# A minibinder on the strand face of a DUF4189 protein

The surface this binder covers is mostly a face of β-strands, mixing aromatic and aliphatic side chains with polar ones and bordered by loops and short stretches of helix. It belongs to a DUF4189 domain-containing protein from Hyphomicrobiales, and the sequence may be just one domain of that protein. The binder is a 65-residue minibinder with three helices.

Target: MGKAMARFGLKRFLFVLGFMVALGSASAQAQGQFGALSLSPEGAWGYSASFATIDIAQDRAVEECRKYGKGCQIVRVFQNVCVAVARNEDSKNVIVNWVSGYNAAERTRRALANCRNDGGTDCRILKEFCTGDAR

Starting binder: MTFEKAAKANKLFQEAKKEAKKVPDPEERVKVYSEGVEEYLKIFDDDEKEDFKEVIEEVKKLLKQ

Predicted starting complex, target first:
């Protein structure tokens, strides 16, 4: 199986490379434990996850937010955690809350409750995300 | 919280880092950062800051370098 075996060996090489990328070494390459959340006054938003530094995570989150609105600012930096973000449906008085940690159901429940407790009406989960290796 | 409160809080976080970076001694740099970040921490409810201690410790490690 001459040339086909050489290609088979190459496929194994590619599989090994893909495996290494999926393993902890990929998690260590600028493993990107950092994420950030950006928000504008009218409720445009962006987030980032799995970036190597706080600065890069912040820049990316603002960049994403700016696609949808003006005046985007970072509101939180996260490291290796899962987050639920809630906000109200009023662009004239934006309420935002996040909860990190807990399990998924609990962080979601708490984020919605906190949004309502802060006076938000029609609060909904805006986004759920994890940074780094958090699950 | 309102957008304004959230943005103000992040400004305190960034200012704490900036002021600490001006300090040449690593141990004093960490002390300055720790003091500056206390006001930032007061803005959040427990649910909003539970994990933030880890972020603060990571910043302290970077400031010591």
């Amino acid at each position: 199986m001459g040339k086909a075996m050489a290609r088979f060996g190459l496929k194994r090489f590619l599989f090994v490379l893909g495996f290494m990328v999926a393993l902890g070494s990929a998690s260590a390459q600028a493993q990107g434990q950092f994420g950030a959340l950006s928000l504008s006054p009218e409720g445009a938003w962006g987030y980032s996850a799995s970036f190597a530094t706080i600065d890069i995570a912040q820049d990316r989150a603002v960049e994403e937010c700016r696609k949808y609105g003006k005046g985007c600012q970072i509101v939180r930096v996260f490291q290796n955690v899962c987050v639920a973000v809630a906000r109200n449906e009023d662009s004239k008085n934006v309420i935002v809350n996040w909860v990190s940690g807990y399990n998924a159901a609990e962080r979601t429940r708490r984020a919605l409750a906190n949004c309502r407790n802060d006076g938000g009406t029609d609060c909904r989960i805006l986004k759920e995300f994890c940074t780094g290796d958090a699950r | 919280m309102t957008f304004e409160k959230a943005a103000k809080a992040n400004k305190l976080f960034q200012e704490a880092k900036k002021e600490a970076k001006k300090v040449p001694d690593p141990e004093e740099r960490v002390k300055v950062y720790s003091e500056g970040v206390e006001e930032y921490l007061k803005i959040f409810d427990d649910d909003e800051k539970e994990d933030f201690k880890e972020v603060i410790e990571e910043v302290k490690k970077l400031l010591k370098q």

The structures and effects here are all computed: a model's assessment of the predicted interface, not an assay, decides each outcome.

At the start, the binder's N-terminus lies along target V94 and V96, helix 1 runs past target Q73–V75 toward D55, and helix 3 crosses target R76 and W98. Substitutions are always in the binder, and each variant is built on and compared with the current lead, initially the starting design.

## The two ends of helix 1

For the variant carrying F3I, A6T, F13K and E54S, the predicted strength of binding shrinks sharply. The model finds no reliable placement for it, so there are no new contacts to read. In the lead, binder F3 rests against target L39, S40, P41 and Q73, and binder A6 against target V75, while the other two positions only graze the target. β-branched side chains may fit poorly at 3 and 6, but no single substitution can be blamed.

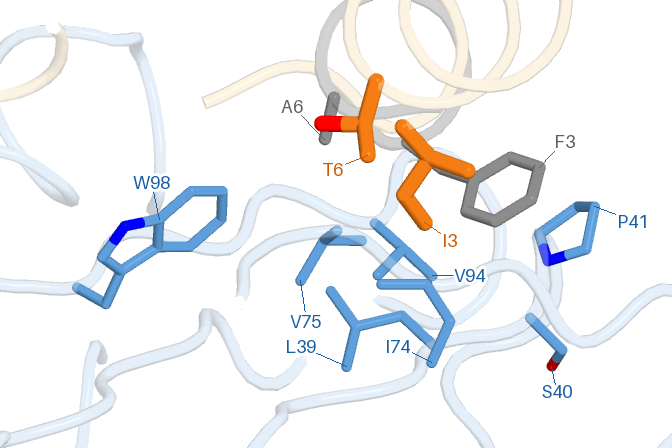
F3I and A6T near target L39, S40, P41 and V75, with old side chains in gray, new ones in orange and target residues in blue. These views use one predicted model apiece and draw its polar contacts as dashes; only those that persist from model to model count as bonds in the text.

By the model's reckoning, the K17R variant is a much stronger binder than the current lead, and it takes over. Binder K17 forms a salt bridge with target D55; arginine keeps that bridge and also lies against target I54. Its broad, flat guanidinium group plausibly suits a spot where an acid adjoins a hydrophobic side chain. Elsewhere, binder F3 gains contact with target V75, and binder F52 with target V77.

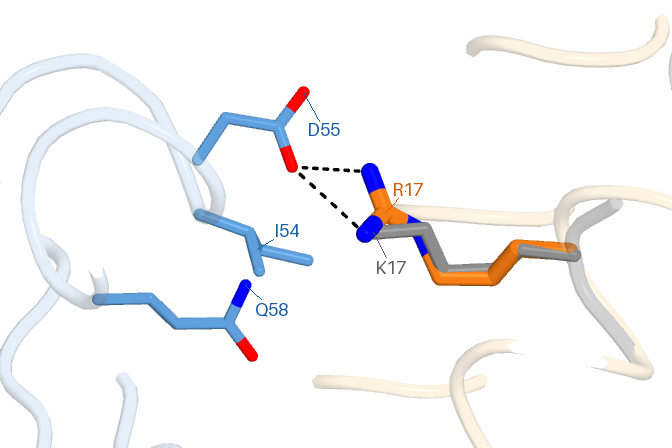
K17R with target I54, D55 and Q58.

The predicted outcome of F3R with R17N is a large loss in engagement of the target. No pose can be trusted here. One substitution puts a charge where the binder's phenyl ring meets a largely nonpolar patch, and the other removes the charge that pairs with target D55. Either could account for the result.

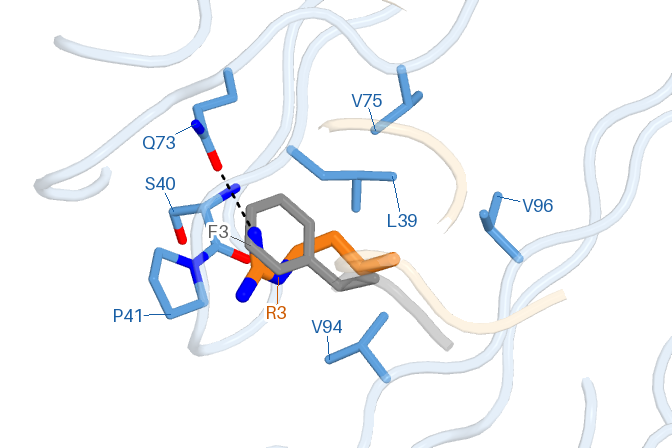
F3R with target L39, P41, V75 and V94.

My read on F3H with Y40R, going by the prediction, is a large loss in affinity. Binder H3 keeps the backbone hydrogen bond to target V94 and adds a bond to the backbone of target L39, but loses the phenylalanine's contacts with target Q73 and V75. On helix 2, binder R40 gives up the tyrosine's hydrogen bond to target R76. The smaller, more polar ring and a new positive charge near an arginine are both suspects.

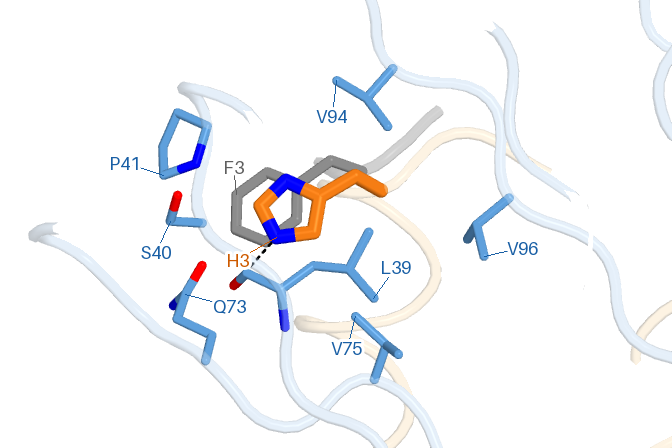
F3H with target L39, Q73, V75 and V94.

## The outer face of the binder

What E15K and V23L are predicted to do to binding is strengthen it, and both go forward into the current lead. Neither position, one in helix 1 and one in the following loop, holds a lasting contact with the target before or after. The contacts do not explain this gain.

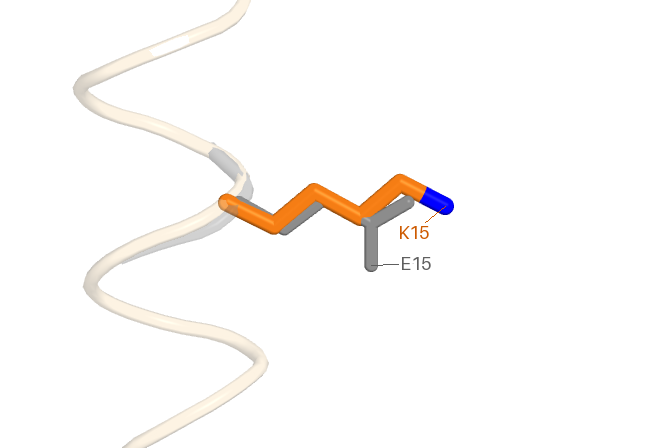
E15K, with no target residue near enough to be drawn.

## Helix 3 and the N-terminus around target W98

For the binder carrying F52Y, the modelled association is strongly disfavored relative to the current lead. Binder F52 lies against target R76 and V77; tyrosine keeps R76 but trades V77 for W98. Binder Y40, F44 and D47 also lose their contacts with target R76, W98 and Y102, respectively. The only chemical addition is a hydroxyl, so I infer that this site accommodates polarity poorly.

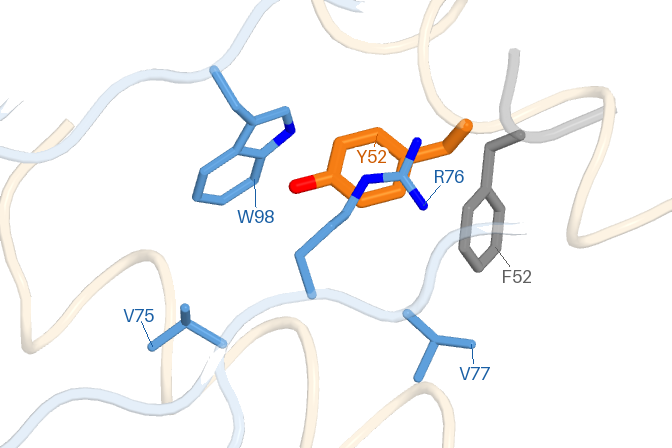
F52Y with target R76, V77 and W98.

With M1F and D51E, the computed strength of binding drops steeply. Binder F1 retains backbone hydrogen bonds to target V96 and D118, loses one to N97, and meets W98. Binder D51 makes a salt bridge with target R76 and a hydrogen bond to S100, whereas the longer E51 finds no lasting partner. Those lost polar contacts may matter, but the two substitutions cannot be separated.

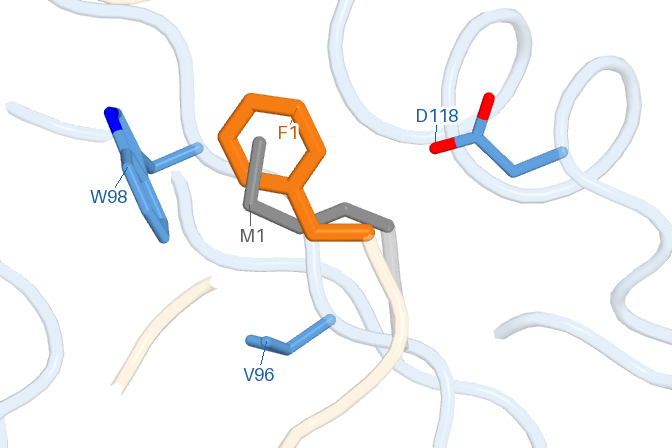
M1F with target V96, W98 and D118.

The model rates the variant with Q14N, D47K, D51E and E58M a stronger binder than the current lead, and all four are carried forward. Binder N14 preserves the glutamine's hydrogen bond to target Q58. Reversing the charge at binder 47 exchanges contacts with target Y102 and R110 for a salt bridge with D118. Binder E51 gives up the aspartate's salt bridge and its bond to target S100, instead lying against and hydrogen bonding to target W98, with a backbone bond to R76. Binder E54 now supplies the salt bridge to target R76.

Further along, binder M58 adds target F78 to the glutamate's contacts with F34 and Q79, a sensible setting for a flexible nonpolar side chain. The credit belongs to the set. D51E has now appeared in both a loss and a gain, so its effect may depend on its neighbors.

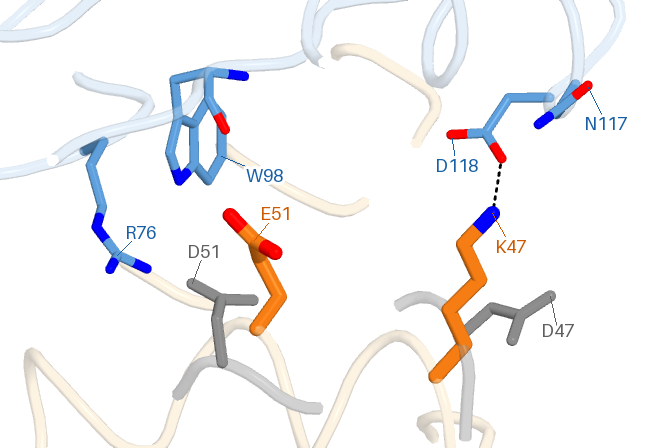
D51E and D47K with target R76, W98 and D118, the old binder being laid onto the new pose.

On this new background, the predicted outcome of F52Y is a loss in engagement. Binder F52 now only brushes target R76, and tyrosine brushes V75 and W98 instead, while binder E54 loses its hydrogen bond to target S100. With so little direct contact, the phenylalanine may matter mainly for how helix 3 is seated.

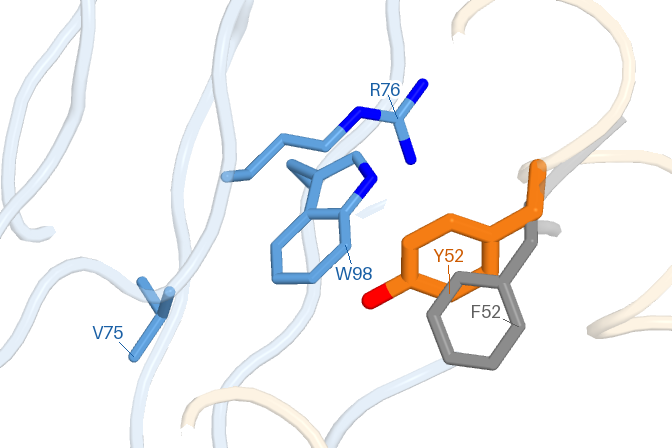
F52Y with target V75, R76 and W98.

For T2S, F44L, E54K and M58K together, the model points to a probable loss in affinity. Binder positions 2 and 44 have little or no target contact either way. Binder K54 forfeits the glutamate's salt bridge with target R76 and hydrogen bond to S100, and binder K58 keeps target F34 and Q79 but loses F78. Both lysines look ill matched, one near an arginine and one among aromatic rings, though neither is tested alone.

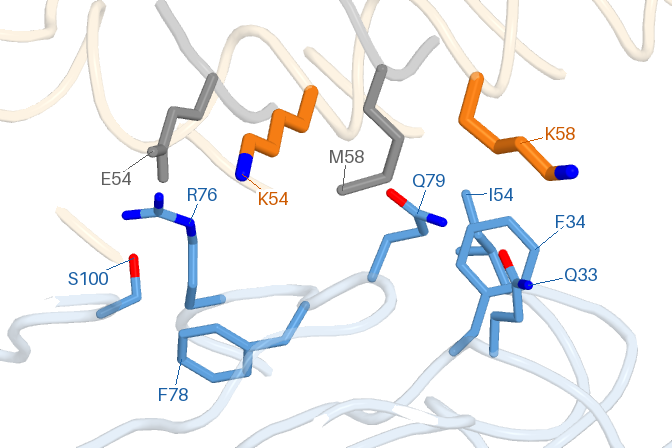
M58K and E54K with target F34, R76, F78, Q79 and S100.

D45T with F52Y is expected to weaken binding. Binder position 45, in a loop, stays clear of the target with either side chain. Binder Y52 moves from the phenylalanine's light touch on target R76 to lie against W98, and binder E51 loses its hydrogen bond to that tryptophan. F52Y alone is probably enough to explain the result.

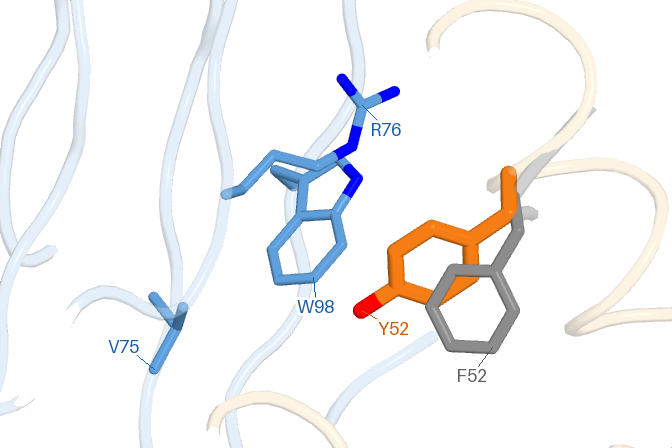
F52Y with target V75, R76 and W98.

## Across the interface, from target D55 to D118

For the binder carrying R17Y, S34A, K47E and M58E, the predicted association is heavily disfavored, and the pose shifts. Binder Y17 still meets target I54 but cannot form the salt bridge with D55. Binder E47 loses the bridge to target D118, and binder E58 leaves the patch of target F34, F78 and Q79. Binder 34 has no lasting contact either way. With binder E54's bridge to target R76 also gone, the damage is probably shared.

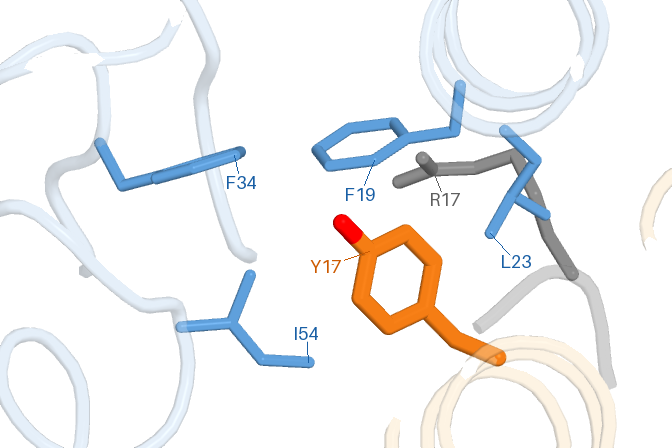
R17Y with target F19, L23, F34 and I54, the old binder being laid onto the new pose.

With K8E and F52Y, the modelled strength of binding falls. Binder position 8 does not engage the target as either lysine or glutamate. Binder Y52 again settles against target W98 in place of R76, and binder V55 picks up target V77. The contacts show no obvious cost, but the result matches F52Y alone.

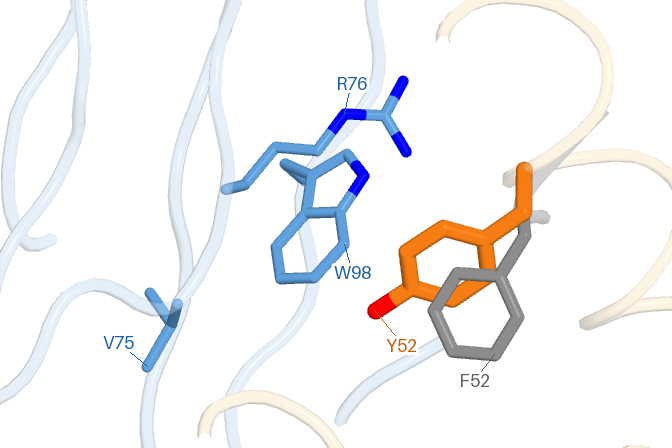
F52Y with target V75, R76 and W98.

## Helix 1 along target L39, P41 and V75

By the model's estimate, the variant with F3L, N10Q, K47E and L62F binds more weakly than the current lead. Binder L3 holds target L39, S40, P41 and V94 but, like histidine, misses Q73 and V75. Binder Q10 gains target V75 and loses the hydrogen bond to Q58. Binder E47 drops the salt bridge with target D118, and binder F62 lacks the leucine's contacts with target F34 and I54. Every substitution gives something up, so none stands out as the cause.

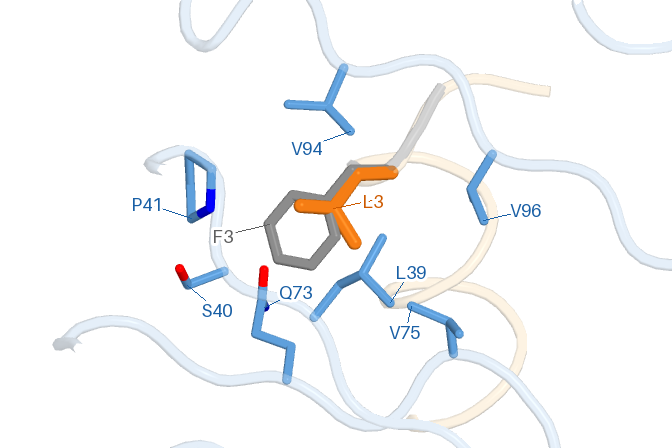
F3L with target L39, P41, Q73, V75 and V94.

The computed outcome of F3R with A6S is a large loss in engagement. Binder S6 keeps the alanine's contacts with target V75 and W98, but binder R3 retains only target L39, losing even the backbone bond to V94. Binder M1 also lets go of target V96, W98 and D118. The arginine is the likelier culprit, apparently loosening the whole N-terminus, although it is not isolated here.

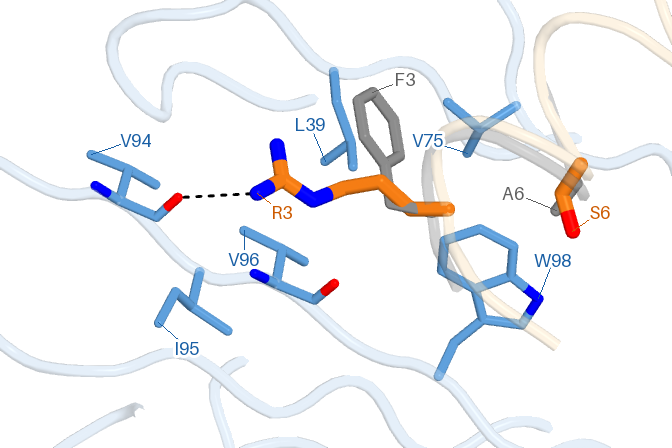
F3R and A6S with target L39, V75, V94 and W98, the old binder being laid onto the new pose.

## Target R76 and the binder's helices 2 and 3

My reading of the prediction for F52D is a large loss in affinity. Where phenylalanine only skims target R76, aspartate forms a salt bridge with it. However, binder E54 loses its own bridge to that arginine, binder K47 loses target D118, and binder E51 loses its hydrogen bond to target W98. Binder E48 also comes close to the like-charged target D118. The new ion pair seems poor compensation for a nonpolar ring that helps position the helix.

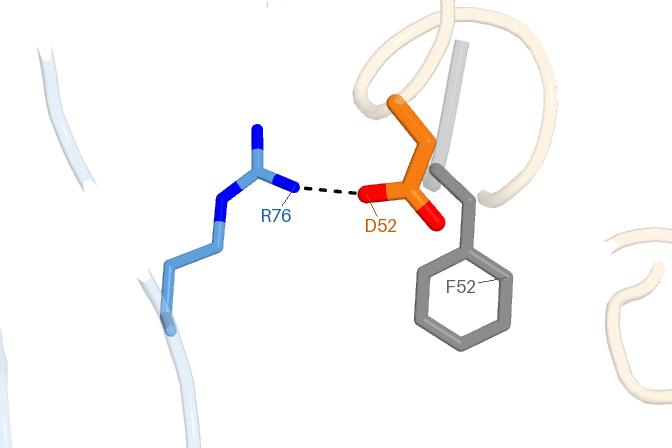
F52D with target R76.

What E39K is predicted to do to binding is leave it about as it is, so the current lead stays. This helix 2 position has no lasting target contact with either charge, which fits the neutral result.

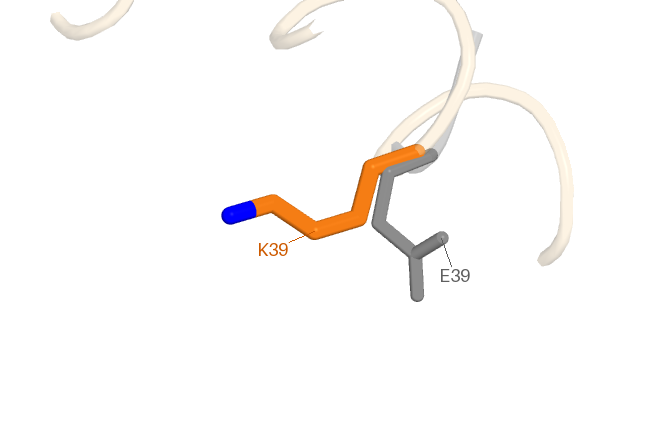
E39K, with no target residue near enough to be drawn.

For the binder carrying E39K and F52Y, the modelled association is disfavored relative to the current lead. Binder K39 remains out of contact, and binder Y52 adds only glancing contacts with target V75 and W98 to the one with R76. Since E39K alone is neutral and F52Y alone is unfavorable, the tyrosine is the probable cause.

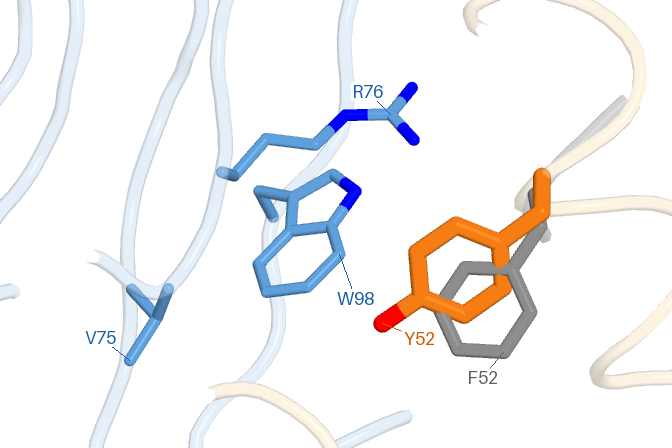
F52Y with target V75, R76 and W98.

## What this target wants from a binder

The best design carries Q14N, E15K, K17R, V23L, D47K, D51E and E58M. It is predicted to bind far better than the starting design, and its interface is modelled with confidence.

Final binder: MTFEKAAKANKLFNKARKEAKKLPDPEERVKVYSEGVEEYLKIFDDKEKEEFKEVIEMVKKLLKQ

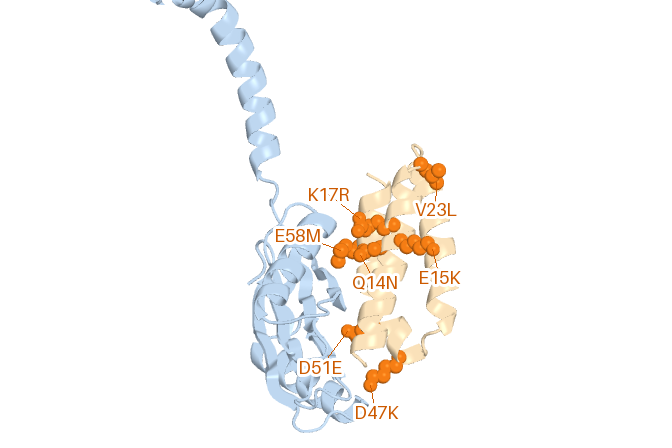
The whole final complex, with the target in pale blue, the binder in pale orange and side chains that differ from the start as orange spheres.

At the N-terminus, the predictions favor phenylalanine at binder 3, spanning target L39, P41, Q73, V75 and V94, with backbone hydrogen bonds from binder 1 and 3 to target V96 and V94. Every variant that replaces this ring fares worse, though always with other substitutions present. Along helix 1, the favored design has alanines at 6 and 7 and amides at 10 and 14 for target Q58. Arginine at binder 17, serving both target I54 and D55, is the clearest single gain.

On helix 3, the predictions favor lysine at 47 for target D118, glutamate at 51 for target W98, and glutamate at 54 for target R76 and S100. Nonpolar M58 and L62 on the binder cover the area around target F34. These preferences come from combined substitutions and are less certain individually. Binder 52 is best left as phenylalanine, despite its slight direct contact.

The predictions argue against tyrosine or aspartate at binder 52 and, more tentatively, against a charge at 3 or 58, an uncharged residue at 17, or reversing the final charges at 47 and 54. They also warn against accepting a new salt bridge without checking which existing contacts it displaces.